# Mutating a minibinder against a Microbulbifer monooxygenase

The surface covered on the target, an antibiotic biosynthesis monooxygenase from Microbulbifer, ran from a largely polar helical stretch through a nonpolar loop into a strand. A 93-residue minibinder lay across it, making contact mainly through its first and third helices.

Target sequence: MVHLFLRGNVKDFNAWYKVFTEFMPKLKQMGATTTSVYREINNHRDVTVIHEFASKEDAIKYVNNPEVQEVRNQAGVLAPPQVWYTEIQ

Starting binder: SAQAFKKAFGALLNAMRWVIASRAFFVAQSGNAEIASIHKKMQKQHKKIDKIYKKYAKLAGGGSKKLEKKLKKEMKKLLKLNDQLIKAMANDS

This is the structural model for those sequences.
């Protein structure tokens, strides 16, 4: 079980969240078993997303998929997100 | 159409620029020579495609089918390198 952490800055949270929510069915098809969305309390453009994947390879494929990157660009992500591939202890 | 190709290919090329850039931190921390080598090849391949795309994008009228075929061929090479890097990252311990 891999927990993928993604942190980035978005142009507008509500616009980003709409596109993200519309993308969720595709994300599930790519192997994300759960998804949690967070934003900085004092800066709503600073967003963190946590996904669960069954394997490290599936998480890496998701992060590095150019079609997914096109969606991030359309959603208003301002720079490539920070990425952590983690496991629960 | 040439305009549709320019838009779609440009979006894909830009997405690959971001994918490549987002890996720099992982590549630096991995210490894996195979991963570093593939990443460097991807940077060089992206630059090659970008030069051809800029030439294509400057063409007036209906574009160039010859350059579109070249762009598709070179992008397939970049996408194969991307698949290779994904597998190397997955196997890195």
């Amino acid at each position: 079980m891999v927990h993928l952490f993604l942190r980035g800055n978005v142009k507008d949270f509500n616009a980003w969240y709409k596109v993200f929510t519309e993308f969720m069915p595709k994300l599930k098809q790519m192997g994300a078993t759960t998804t949690s969305v967070y934003r900085e309390i004092n800066n709503h453009r600073d967003v963190t997303v946590i996904h669960e994947f069954a394997s490290k390879e599936d998480a890496i494929k998701y992060v590095n998929n150019p079609e997914v990157q096109e969606v991030r660009n359309q959603a208003g992500v301002l720079a490539p997100p920070q990425v952590w591939y983690t496991e629960i202890q | 159409s040439a305009q549709a190709f320019k838009k779609a290919f440009g979006a894909l090329l830009n997405a690959m620029r971001w994918v490549i850039a987002s890996r720099a931190f992982f590549v630096a921390q991995s210490g894996n020579a195979e991963i570093a080598s593939i990443h460097k090849k991807m940077q060089k391949q992206h630059k090659k495609i970008d030069k051809i795309y800029k030439k294509y994008a400057k063409l007036a009228g209906g574009g160039s089918k010859k350059l579109e075929k070249k762009l598709k061929k070179e992008m397939k090479k970049l996408l194969k390198l991307n698949d290779q890097l994904i597998k190397a990252m997955a196997n890195d311990s």

All structures and outcomes described here were predicted by a model, and none was measured. Each step made one mutation in the parent sequence, meaning the best binder up to that point.

## Step 1: A15K

Binder A15, in the first helix, rested against target P66, Q69 and E70. With lysine there, the design scored far below the parent sequence. The model could not place the variant reliably, probably because a long side chain did not fit so close to the target helix.

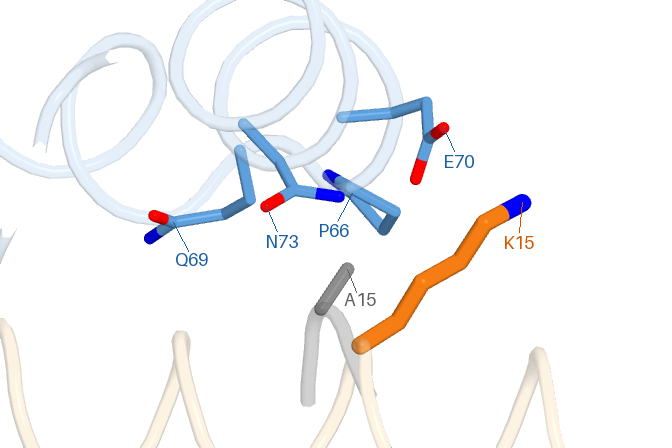
A15K beside target P66, Q69, E70 and N73, with the old side chain gray, the new one orange and target residues blue. In every panel, a dashed line is a polar contact in that particular model; the text counts only contacts that most of the models share.

## Step 2: S22E

Further along that helix, binder S22 touched target P80. The predicted effect of glutamate was negative. It kept that contact and also reached target V83, but a charge beside these nonpolar residues may have cost more than the added packing returned.

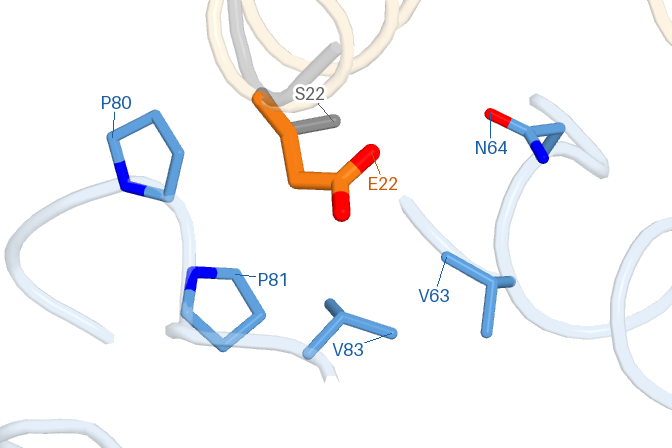
S22E with target V63, N64, P80, P81 and V83.

## Step 3: A15L

Leucine replaced binder A15 against target P66, Q69 and E70. This variant came out far behind in the prediction and had no dependable bound arrangement. Since uncharged leucine fared like lysine, bulk was the likelier problem.

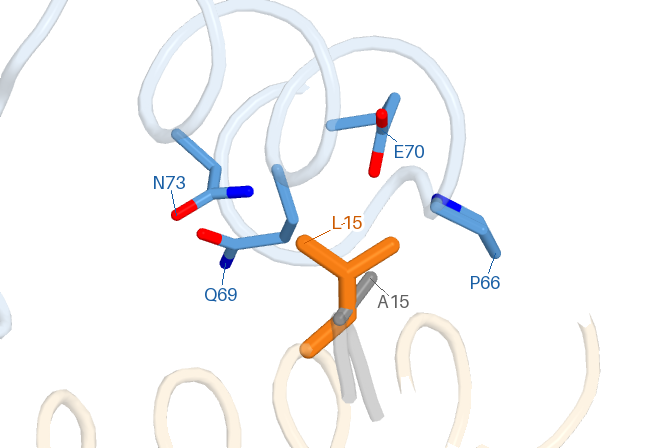
A15L near target P66, Q69, E70 and N73.

## Step 4: D83K

This mutation reversed the charge of binder D83, a third-helix residue with no lasting target contact. The design scored below the parent sequence. Lysine found no regular partner either, so the contacts did not explain the loss.

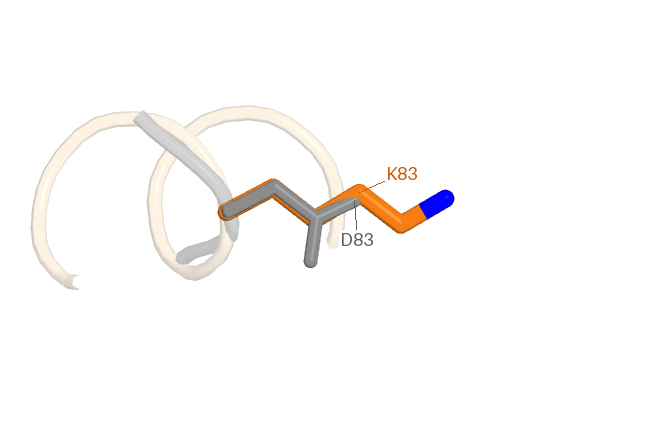
D83K, with no target residue near enough to be drawn.

## Step 5: A90E

Binder A90, late in the third helix, lay against target E57. Substituting glutamate had a strongly negative predicted effect and left the binder's placement uncertain. Repulsion from target E57, crowding or both could have been responsible.

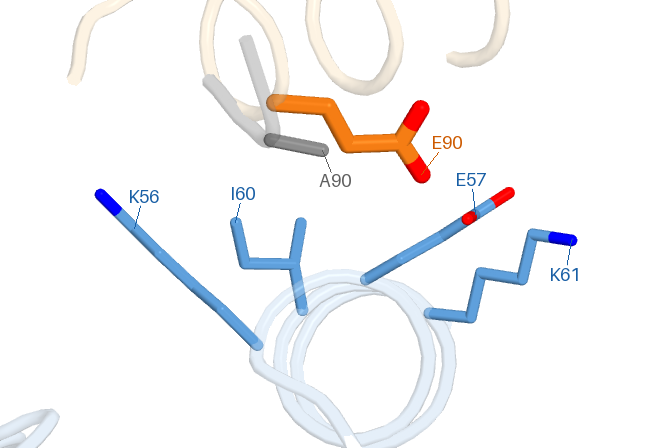
A90E alongside target K56, E57, I60 and K61.

## Step 6: A15G

Glycine removed the methyl group that binder A15 pressed against target P66, Q69 and E70. The variant came out ahead in the prediction and became the parent sequence.

Glycine only grazed those residues, but its neighbours gained contacts. Binder N14 now leaned on target E70 and hydrogen-bonded to it, and binder W18 reached target R72, although binder S22 lost target P80. Glycine usually destabilizes a helix, yet here it may have allowed a closer approach, consistent with the poor showing of lysine and leucine.

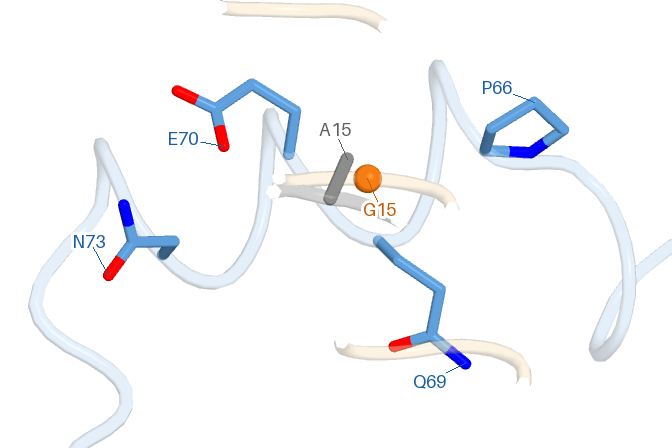
A15G facing target P66, Q69, E70 and N73.

## Step 7: V19I

Binder V19, in the first helix, sat against target N64, P66 and Q69. Isoleucine, just one carbon larger, scored far below the parent sequence.

It kept those partners and added target N65, while binder S22 traded its hydrogen bond to target Q69 for contact with target P80. Binder W18 lost target R72, and binder A21 lost target P80. The extra bulk probably shifted the helix out of its preferred fit.

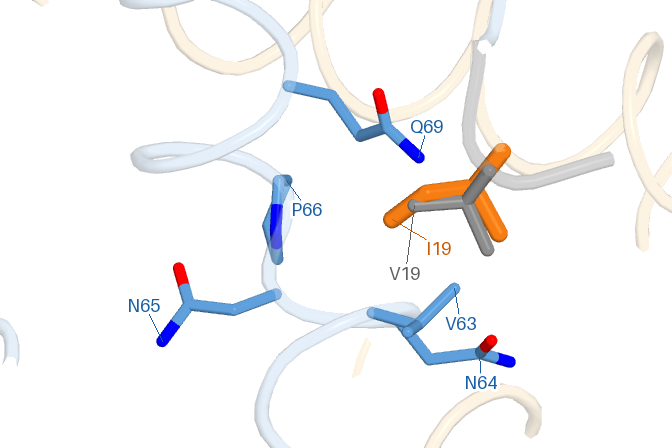
V19I among target V63, N64, N65, P66 and Q69.

## Step 8: R23D

Binder R23, also in the first helix, lay against target V63 and Y85 and hydrogen-bonded to target N64 and Y85. With aspartate, the predicted effect was large and positive, and the mutation joined A15G in the parent sequence.

Aspartate retained only a hydrogen bond to target N64. Elsewhere, binder W18 gained target P81, and binder N14 lost its packing against target E70. A short hydrogen-bond acceptor may have suited the asparagine's amide while letting the helix settle better than a long, flexible arginine did.

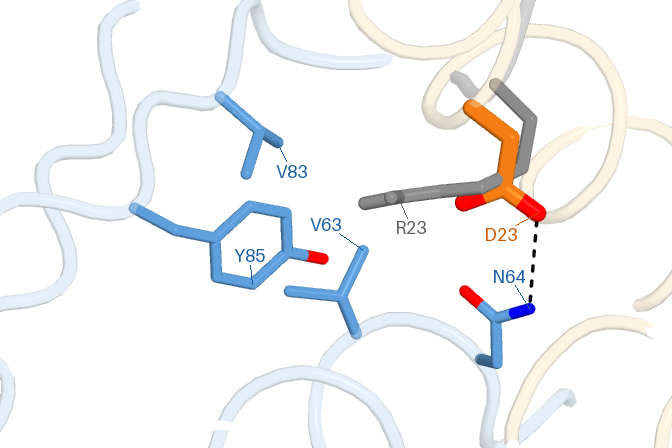
R23D with target V63, N64, V83 and Y85.

## Step 9: I86Q

In the third helix, binder I86 nestled against target I60, K61 and N64. Glutamine put the design far behind in the prediction, and no convincing complex emerged. A polar amide was presumably a poor substitute for a branched hydrocarbon against target I60.

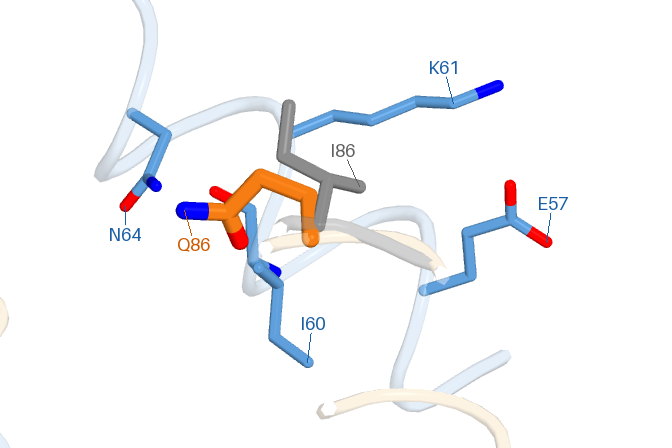
I86Q laid onto the parent sequence's pose, near target E57, I60, K61 and N64.

## Step 10: M89L

Binder M89, in the third helix, touched target I60 and Y85 and hydrogen-bonded through its backbone to target K56. Leucine scored about level with the parent sequence and was not kept. Only the contact with target Y85 disappeared, suggesting that either nonpolar side chain covered target I60 adequately.

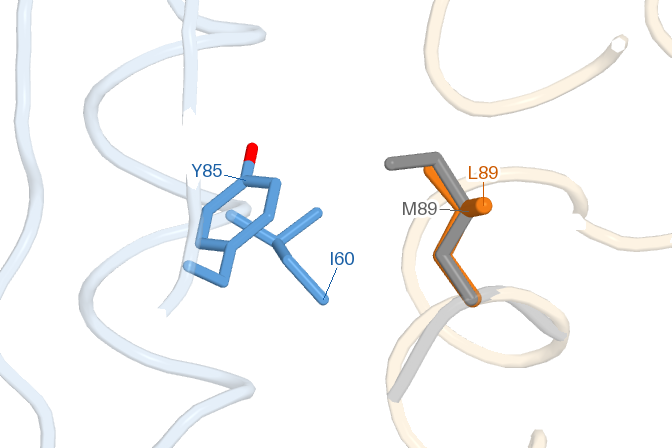
M89L beside target I60 and Y85.

## Step 11: W18H

Binder W18 spread from the first helix across target Q69, R72, N73, V77, A79, P80 and P81. The predicted effect of histidine was strongly negative. Only target Q69, N73 and P80 remained in contact, so the smaller, more polar ring apparently left too much of the nonpolar loop uncovered.

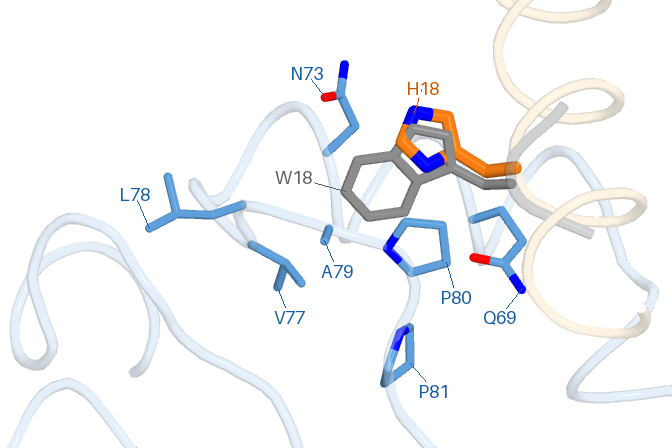
W18H with target Q69, N73 and the loop from V77 to P81.

## Step 12: F25R

Binder F25, in the first helix, rested on target W84. The arginine variant scored above the parent sequence and replaced it. Arginine still lay against target W84, and binder F26 gained contact with target K56. A positive side chain can interact favorably with a tryptophan ring while tolerating water, which may explain the gain.

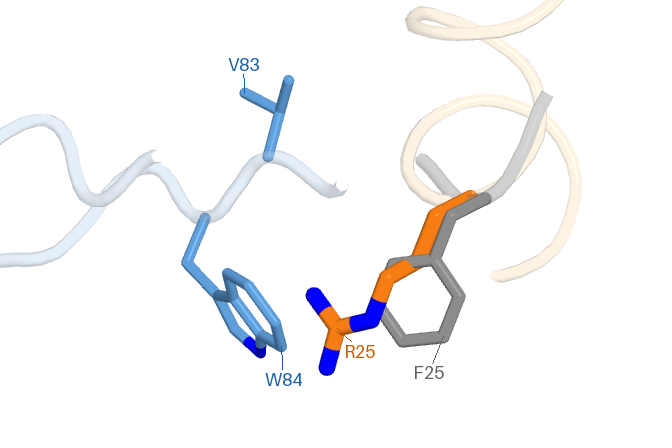
F25R next to target V83 and W84.

## Step 13: M16W

Tryptophan replaced binder M16, a first-helix residue touching target P66. The design fell far behind in the prediction, with no well-defined position on the target. The broad, rigid ring probably could not fit where flexible methionine had.

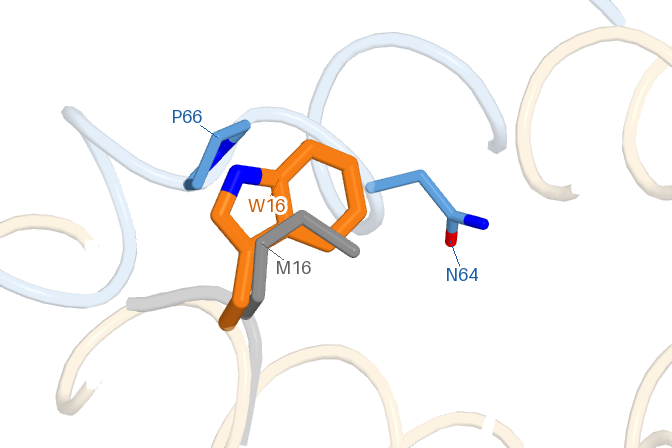
M16W laid onto the parent sequence's pose, near target N64 and P66.

## Step 14: N14H

Binder N14, in the first helix, hydrogen-bonded to target E70. The predicted effect of histidine was roughly neutral, so asparagine stayed. Histidine preserved the bond and also touched target N73, an addition that seemed to matter little.

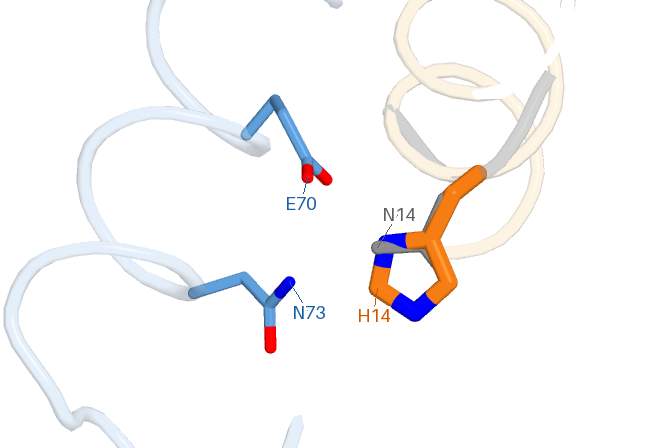
N14H beside target E70 and N73.

## Step 15: D92A

Binder D92, in the terminal loop, hydrogen-bonded through its backbone to target K56. Alanine came out about even in the prediction and was not carried forward. The bond survived, presumably because it did not need the aspartate side chain.

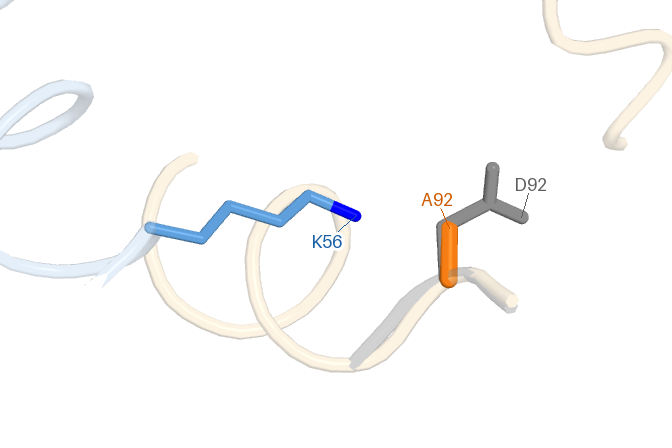
D92A near target K56.

## Step 16: W18Y

In the parent sequence, binder W18 contacted target Q69, R72, N73 and the loop from V77 to P81. The tyrosine variant scored below it.

Tyrosine touched target Q69, N73, A79 and P80 and formed hydrogen bonds to target N73 and the backbone of target V77. These apparently did not repay the lost packing. As with histidine, a smaller ring covered less of the patch.

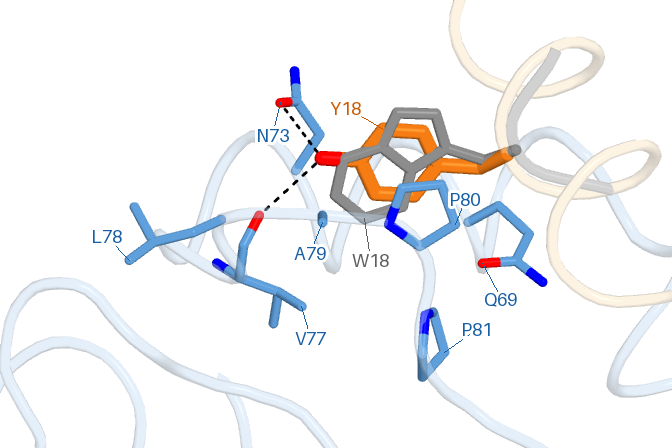
W18Y with target Q69, N73 and the loop from V77 to P81.

## The final design: A15G+R23D+F25R

The best design carried A15G+R23D+F25R, all in the first helix. It scored far above the starting binder, and its interface was predicted with confidence.

Final binder: SAQAFKKAFGALLNGMRWVIASDARFVAQSGNAEIASIHKKMQKQHKKIDKIYKKYAKLAGGGSKKLEKKLKKEMKKLLKLNDQLIKAMANDS

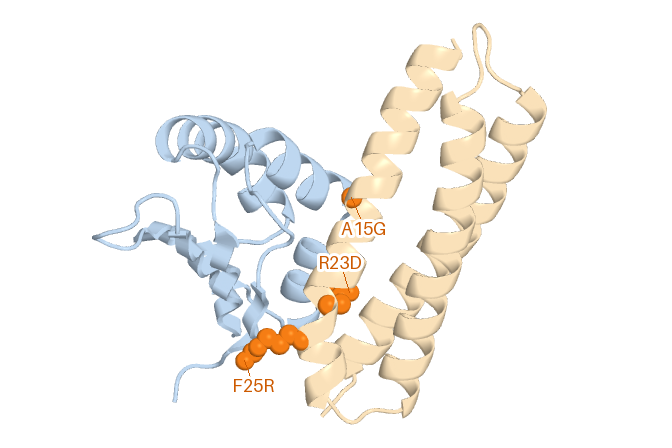
The whole final complex, with the target pale blue, the binder pale orange and the side chains that differ from the start as orange spheres.

## What this target wants from a binder

On the binder's first helix, the predictions favored tryptophan at position 18, spanning the target's helix and nonpolar loop. Near target P66 they favored restraint in size: glycine at binder position 15, valine over isoleucine at 19, and methionine over tryptophan at 16. They also preferred serine over glutamate at binder position 22, aspartate at 23 facing target N64, and arginine at 25 against target W84. Either asparagine or histidine at binder position 14 supplied a hydrogen bond to target E70.

At the binder's other end, they favored nonpolar isoleucine at 86 and methionine or leucine at 89 over target I60, with a small alanine at 90 beside target E57. The backbone bonds from binder positions 89 and 92 to target K56 tolerated the side-chain changes tried.

The predictions argued against added bulk around target P66, glutamate beside target P80 or E57, a smaller ring at binder position 18, a polar amide at 86 and, for unclear reasons, lysine at 83.